Student: What is the target, and where does the binder sit on it?

Tutor: It is a transcriptional regulator with an XRE-family helix-turn-helix domain, from Nitrobacteraceae. The binder, a nanobody, is modelled against a patch of helices and adjoining loops.

Student: The target sequence is MAKEPRNSPRSVLARNVRRLRLERGYSQEELAAEAKTRQALVSKVEVSDANPTLDSLARLARALGVDLAELFDASRK

The starting nanobody is QVQLVESGGGLVQVGGSLRLSCVVSGSFFSENWPGWYRQAPGKRREMVADINGKGRIFYAGSVKGRFTISRDNAKKTSYLQMNNVKPEDTGVYYCRLLSGVTYWGQGTQVTVSS

Which residues form the site?

Tutor: The target offers Arg24, Glu34, Ala63 and Glu70 in helices, and Tyr26, Gly65, Val66 and Asp67 in loops. Numbering is sequential along each chain, with no antibody scheme. Every structure here is computed, and every verdict on binding comes from a prediction of the interface, not a measurement.

Student: What happens with arginine 96 to glutamate, in the nanobody's CDR3?

Tutor: Computed binding goes down. Arg96 forms a salt bridge with the target's Glu70, despite lying near the positive Arg24. Glutamate would put like charges in place of that bridge, which may be why the variant has no reliable pose.

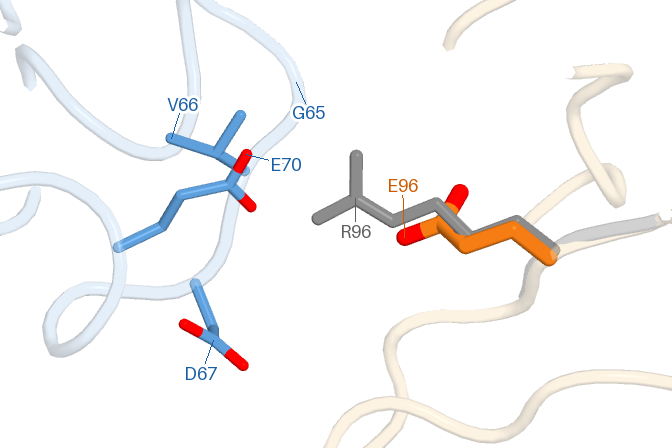
Arginine 96 to glutamate, laid onto the earlier pose near Gly65, Asp67 and Glu70, with the old side chain gray, the new one orange and target residues blue. The close-ups each come from a single predicted structure, whose polar contacts are dashed; the text follows the consensus of the predictions, so the two can differ.

Student: And threonine 102 to tyrosine, also in CDR3?

Tutor: Predicted affinity increases greatly, and this becomes the working design. Thr102 hydrogen-bonds only to the target's Asp67. Tyrosine lies against Val66 and Asp67 and hydrogen-bonds to the Asp67 backbone and Glu70. Its longer reach seems to outweigh losses elsewhere: the binder's Asp50 gives up its salt bridge to Arg24, and Leu98 its contact with Gly65.

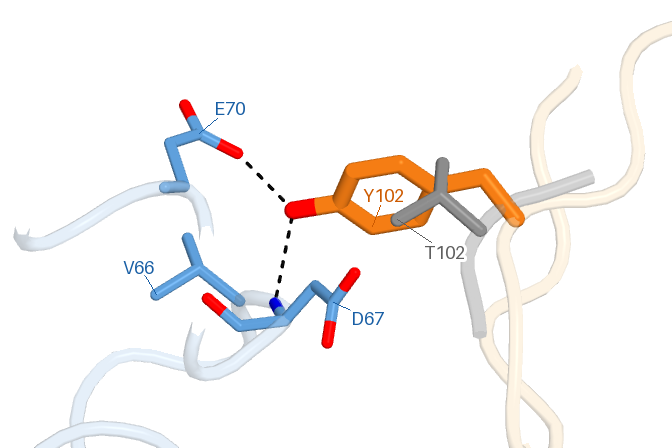
Threonine 102 to tyrosine, beside the target's Val66, Asp67 and Glu70.

Student: Suppose we combine asparagine 52 to histidine, phenylalanine 58 to methionine and glycine 100 to isoleucine?

Tutor: That is strongly disfavored by the calculation, and no dependable pose emerges. In CDR2, Asn52 hydrogen-bonds to the target's Tyr26, Glu34 and Ala63 backbone, while Phe58 rests against Arg24 and Tyr26. Gly100, in CDR3, has no lasting contact. Disturbing the CDR2 contacts is a plausible cause, but the substitutions cannot be separated.

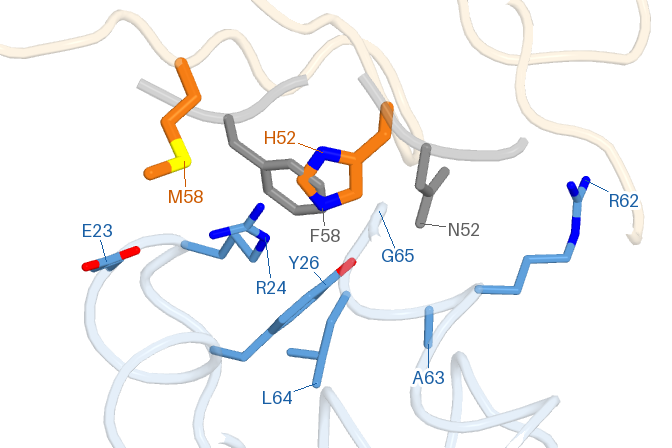
Asparagine 52 to histidine and phenylalanine 58 to methionine, near the target's Arg24, Tyr26 and Ala63.

Student: What about isoleucine 57 to glutamate, in CDR2?

Tutor: It scores below the working design. Neither side chain keeps contact with the target. Elsewhere, the binder's Met47 leaves Arg24, and its Lys54 moves away from the like-charged Lys36. The contacts offer no clear explanation.

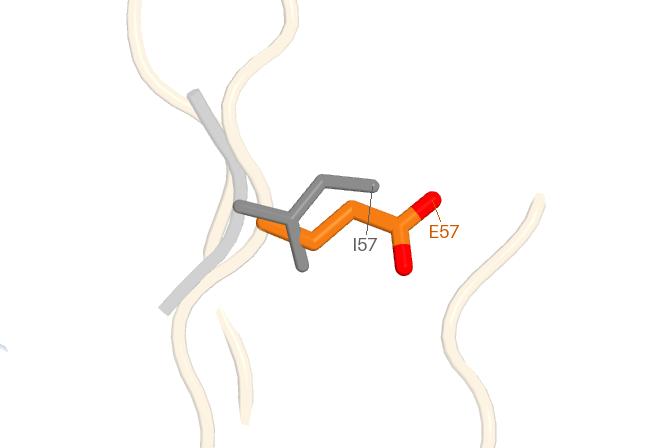
Isoleucine 57 to glutamate, with no target residue close enough to draw.

Student: What if isoleucine 57 to glutamate comes with proline 34 to leucine, in CDR1, and glycine 53 to proline, in CDR2?

Tutor: Together they are predicted to be advantageous, and all three enter the working design. Binder positions 34 and 57 stay off the target, and 53 only grazes Arg62, as before. But the pose shifts. The binder's Trp33 now meets Arg24, and both it and Glu31 hydrogen-bond to Arg62 through backbone atoms. Meanwhile Met47 leaves Arg24, and Asn52 loses its bonds to Tyr26 and Glu34. Exchanging prolines and glycines can reshape loops, so the effect is probably indirect, though no single substitution can be credited.

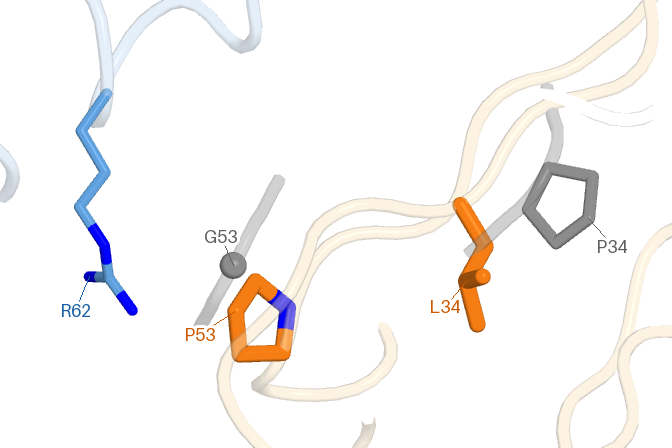
Glycine 53 to proline and proline 34 to leucine, with the target's Arg62.

Student: How do glutamate 31 to tyrosine, tryptophan 33 to methionine and lysine 54 to isoleucine fare together?

Tutor: Computed binding drops sharply, and the pose becomes uncertain. In CDR1, Glu31 bonds through its backbone to the target's Arg62, and Trp33 covers Arg24, Leu64 and Gly65. In CDR2, Lys54 pairs with the target's Glu34. Losing a broad ring and a salt bridge could each contribute.

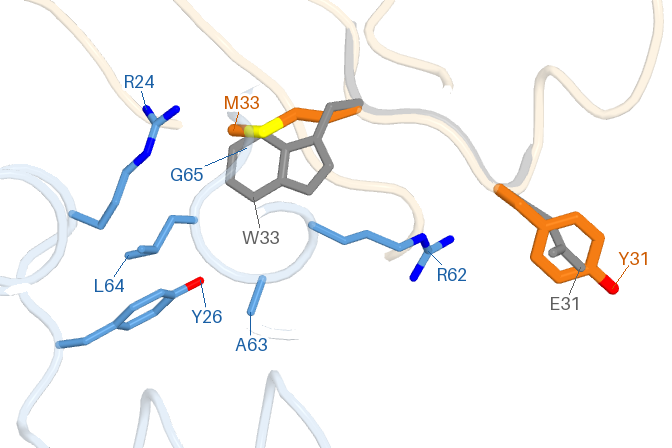
Tryptophan 33 to methionine and glutamate 31 to tyrosine, laid onto the earlier pose near Arg24, Arg62, Leu64 and Gly65.

Student: And glutamate 31 to glutamine, with aspartate 50 to glutamate and tyrosine 102 to histidine?

Tutor: Predicted affinity decreases. Gln31 only brushes the target's Arg62. In the working design, CDR2's Asp50 both presses against Arg24 and forms a salt bridge with it; the longer glutamate keeps just the bridge. His102 still bonds to Glu70 but loses Val66 and Asp67. Several small losses may add up.

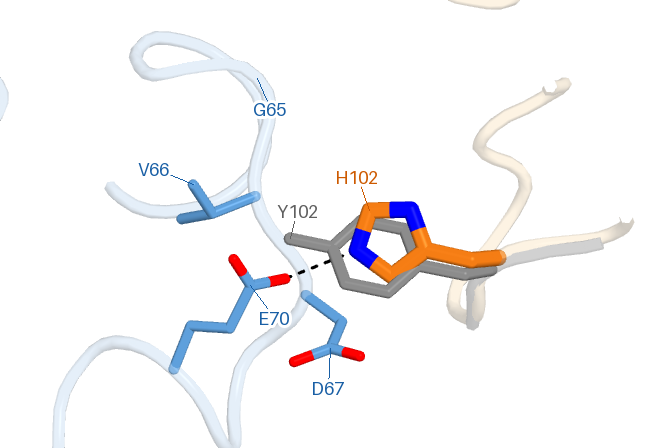
Tyrosine 102 to histidine, near the target's Val66, Asp67 and Glu70.

Student: What does tyrosine 102 to lysine do alone?

Tutor: It is predicted to be tolerated, with little change, so Tyr102 stays. Lysine gives up the ring's contact with the target's Val66 but lies along Asp67 and forms salt bridges with Asp67 and Glu70. Complementing this acidic patch seems to compensate.

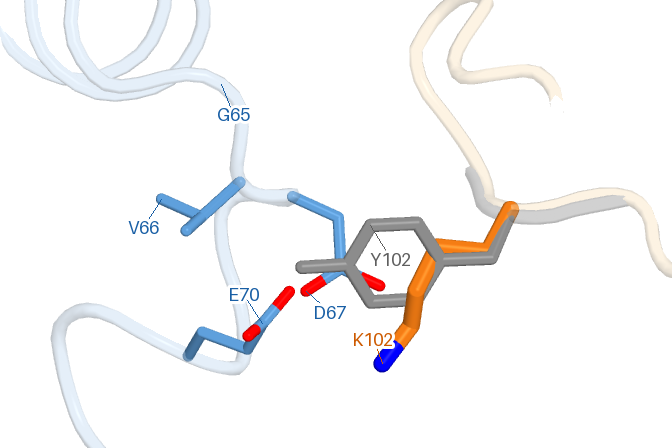
Tyrosine 102 to lysine, beside the target's Asp67 and Glu70.

Student: Next, glutamate 31 to aspartate, tryptophan 33 to glutamine and phenylalanine 58 to glutamine?

Tutor: This variant scores far below the working design and has no trustworthy placement. Besides altering the residue that bonds to the target's Arg62, it removes the aromatic rings that lie against Arg24. Glutamine probably cannot replace those flat surfaces, although the blame cannot be divided.

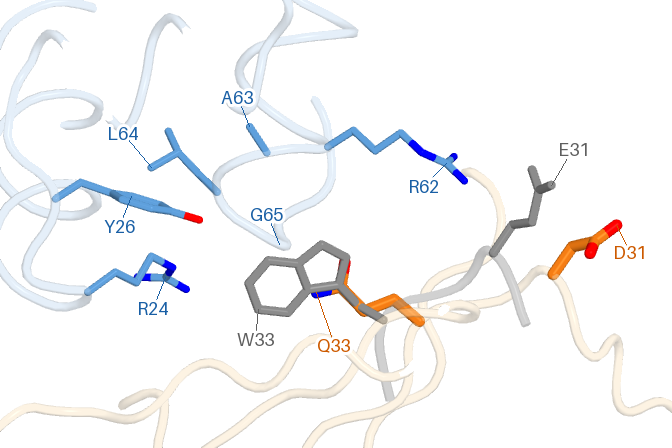
Tryptophan 33 to glutamine and glutamate 31 to aspartate, near the target's Arg24, Arg62 and Gly65.

Student: What about going back, tyrosine 102 to threonine?

Tutor: Computed binding stays about level, and the working design is unchanged. Threonine keeps only a hydrogen bond to the target's Asp67, losing Val66 and Glu70. The contacts don't explain why tyrosine's earlier advantage vanishes; perhaps the shifted pose depends less on this position.

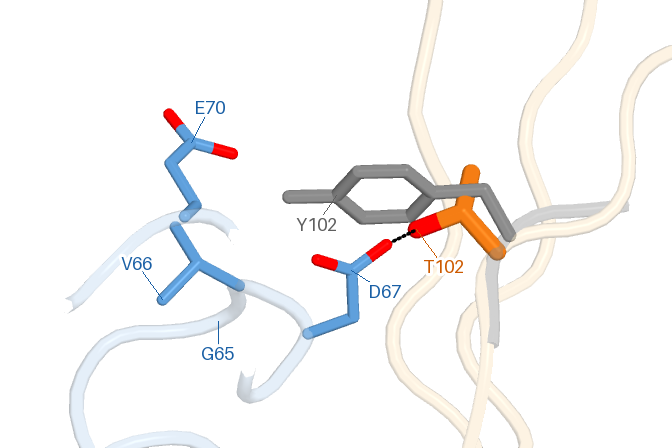
Tyrosine 102 to threonine, near the target's Val66, Asp67 and Glu70.

Student: And glutamate 31 to aspartate with leucine 98 to isoleucine and tyrosine 102 to phenylalanine?

Tutor: The combination is predicted to be very damaging. Asp31 loses the target's Arg62. Leu98, in CDR3, spans Gly65, Val66 and Asp67, whereas isoleucine, branching nearer the backbone, reaches only Gly65. Phe102 stays against Val66 and Asp67 but makes no hydrogen bonds. New contacts from the framework's Arg44 to the target's Asp73 and Ser75 apparently cannot offset these combined losses.

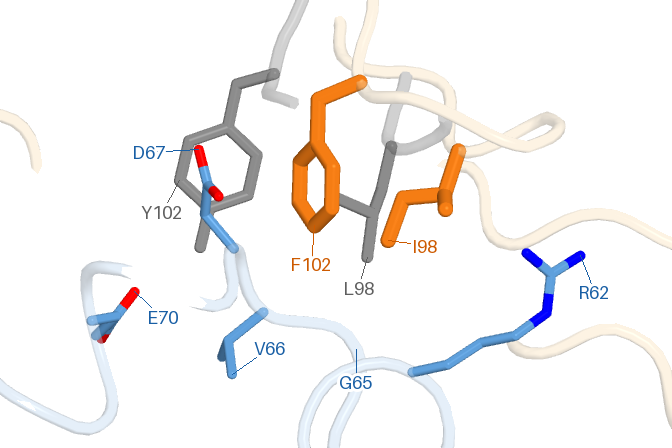
Tyrosine 102 to phenylalanine and leucine 98 to isoleucine, near the target's Gly65, Val66, Asp67 and Glu70.

Student: How does arginine 96 to tyrosine do?

Tutor: It is disfavored by the calculation. In the current pose, Arg96 hydrogen-bonds to the backbone of the target's Gly65, while tyrosine finds no stable partner. The binder's Asp50 and Tyr102 also lose some contact. Arginine's long, hydrogen-donating side chain seems worth its proximity to the positive Arg24.

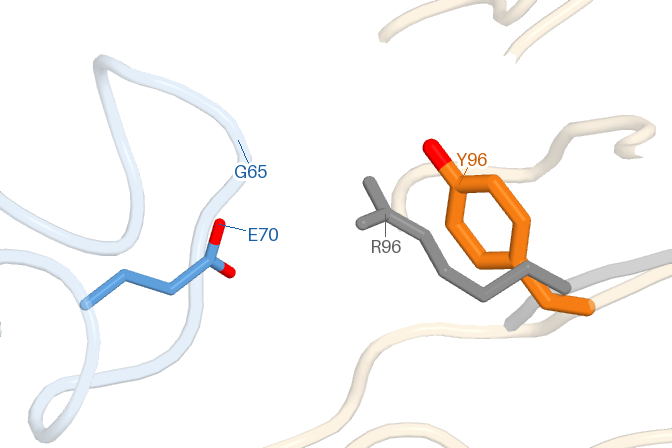
Arginine 96 to tyrosine, near the target's Gly65 and Glu70.

Student: What about phenylalanine 58 to glutamate?

Tutor: Predicted affinity decreases steeply. Glutamate stays against the target's Arg24 and even gains a salt bridge there, but it loses Tyr26. The binder's Arg56 also comes off Tyr26, and Asp50 fits less closely against Arg24. An aromatic face touching both target residues appears more valuable than another charge pair.

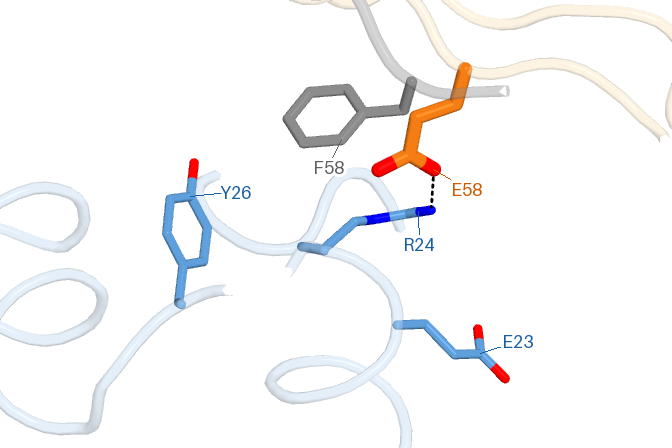
Phenylalanine 58 to glutamate, beside the target's Glu23, Arg24 and Tyr26.

Student: Suppose arginine 96 to tyrosine is joined by glutamate 31 to lysine and glycine 100 to aspartate?

Tutor: Computed binding goes down. Lys31 loses the bond to the target's Arg62, and Tyr96 merely skims Gly65. Asp100 brushes Arg62 and Asp67, adding little to glycine's faint contact with Asp67. Asp50 and Tyr102 loosen, much as with Tyr96 alone, so the added substitutions bring no evident rescue.

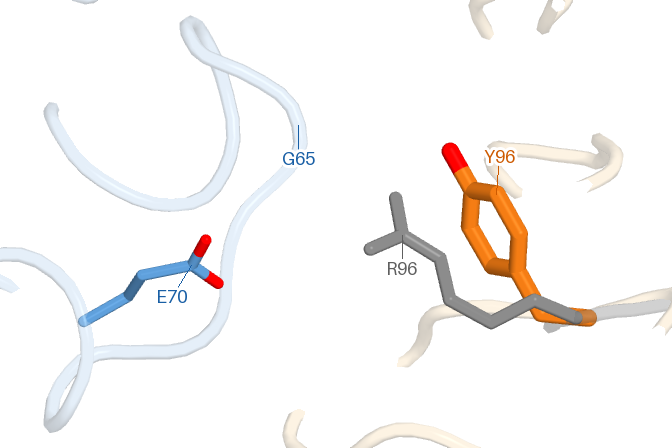
Arginine 96 to tyrosine in this combined variant, with the target's Gly65 and Glu70.

Student: And aspartate 50 to tyrosine?

Tutor: That scores far below the working design, with no convincing pose. Asp50 sits snugly against the target's Arg24 and balances its charge. Tyrosine removes the salt bridge and adds bulk, and either could unsettle the interface.

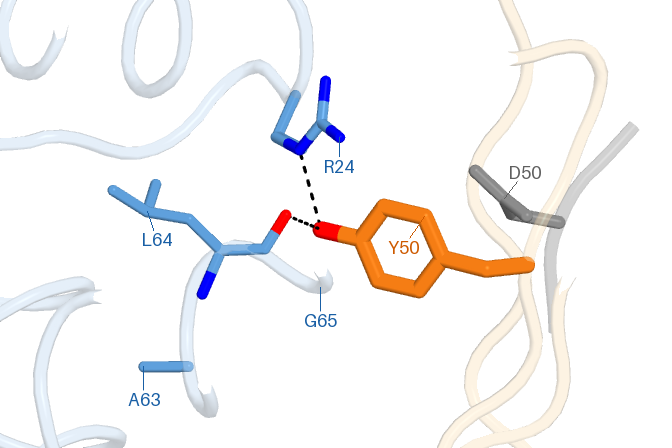
Aspartate 50 to tyrosine, near the target's Arg24, Ala63, Leu64 and Gly65.

Student: What happens with leucine 98 to alanine?

Tutor: The calculation strongly disfavors it. Leucine lies across the target's Gly65, Val66 and Asp67, but alanine's methyl group hardly reaches Gly65. This loop seems to need a nonpolar side chain with enough reach to cover it.

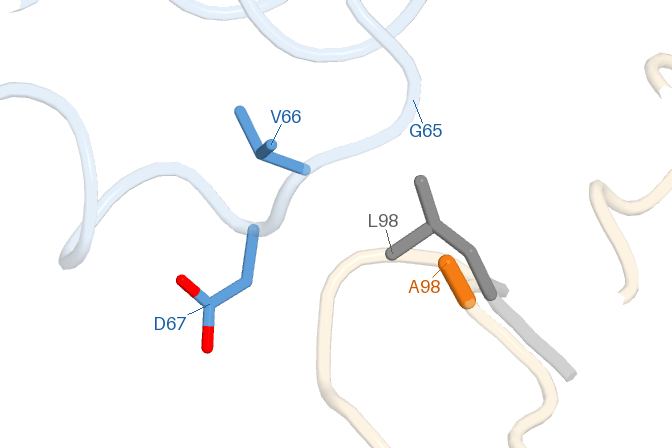
Leucine 98 to alanine, beside the target's Gly65, Val66 and Asp67.

Student: And tyrosine 102 to tryptophan?

Tutor: Computed binding falls a long way. Tryptophan keeps a hydrogen bond to the target's Glu70 but loses Val66 and Asp67. The binder's Arg96 also loses its bond to Gly65, and Asp50 loosens against Arg24. Since little threonine is tolerated here, the likelier problem is a bulky ring disturbing its neighbors.

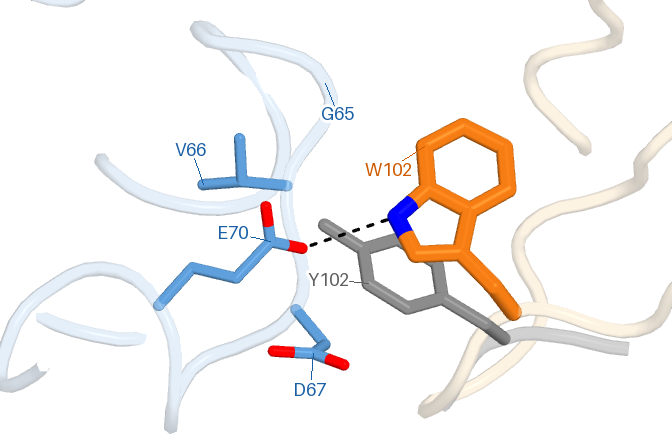
Tyrosine 102 to tryptophan, near the target's Gly65, Val66, Asp67 and Glu70.

Student: What about arginine 96 to leucine?

Tutor: It is predicted to be highly damaging. Leucine cannot donate arginine's hydrogen bond to the target's Gly65 backbone and makes no persistent contact. Tyrosine loses that bond too, and the contacts don't show why leucine costs more.

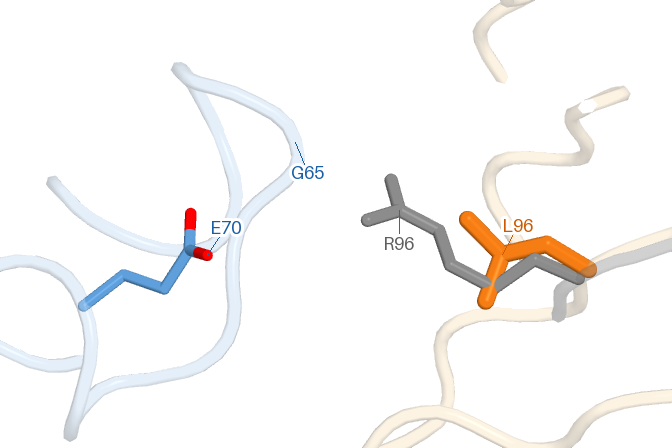
Arginine 96 to leucine, near the target's Gly65 and Glu70.

Student: Which design comes out best overall?

Tutor: The one carrying threonine 102 to tyrosine, proline 34 to leucine, glycine 53 to proline and isoleucine 57 to glutamate. Its predicted affinity is far above the start's, with moderate confidence in the modelled interface.

Its sequence is QVQLVESGGGLVQVGGSLRLSCVVSGSFFSENWLGWYRQAPGKRREMVADINPKGREFYAGSVKGRFTISRDNAKKTSYLQMNNVKPEDTGVYYCRLLSGVYYWGQGTQVTVSS

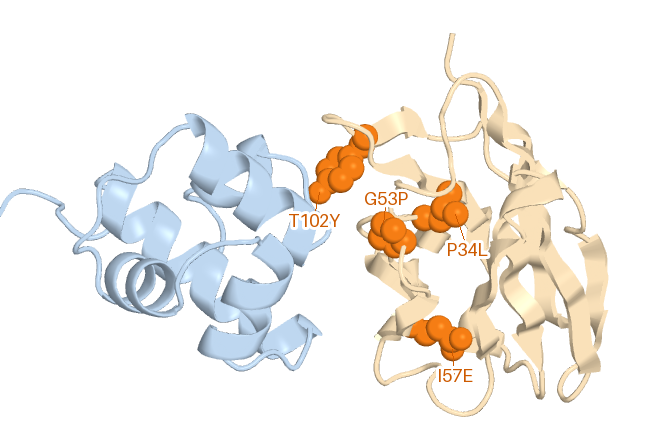
The whole final complex, with the target pale blue, the binder pale orange and side chains that differ from the start as orange spheres.

Student: So what does this target want from a binder?

Tutor: Around the target's Arg24, the predictions favor a small acidic residue at binder position 50 and an aromatic ring at 58 that also reaches Tyr26. Trp33 covers Arg24 too, and Glu31 and Lys54 engage the target's Arg62 and Glu34, though these three are only ever changed in combinations.

Along the target's loop from Gly65 to Asp67, the predictions favor arginine at 96 to bond with the backbone and leucine at 98 to cover the surface. Position 102, facing Asp67 and Glu70, accepts tyrosine, lysine or threonine in the final pose.

They disfavor bulky replacements such as tyrosine at 50 or tryptophan at 102, shrinking Leu98, replacing Arg96, and trading the ring at 58 for a charge, even one that makes a salt bridge.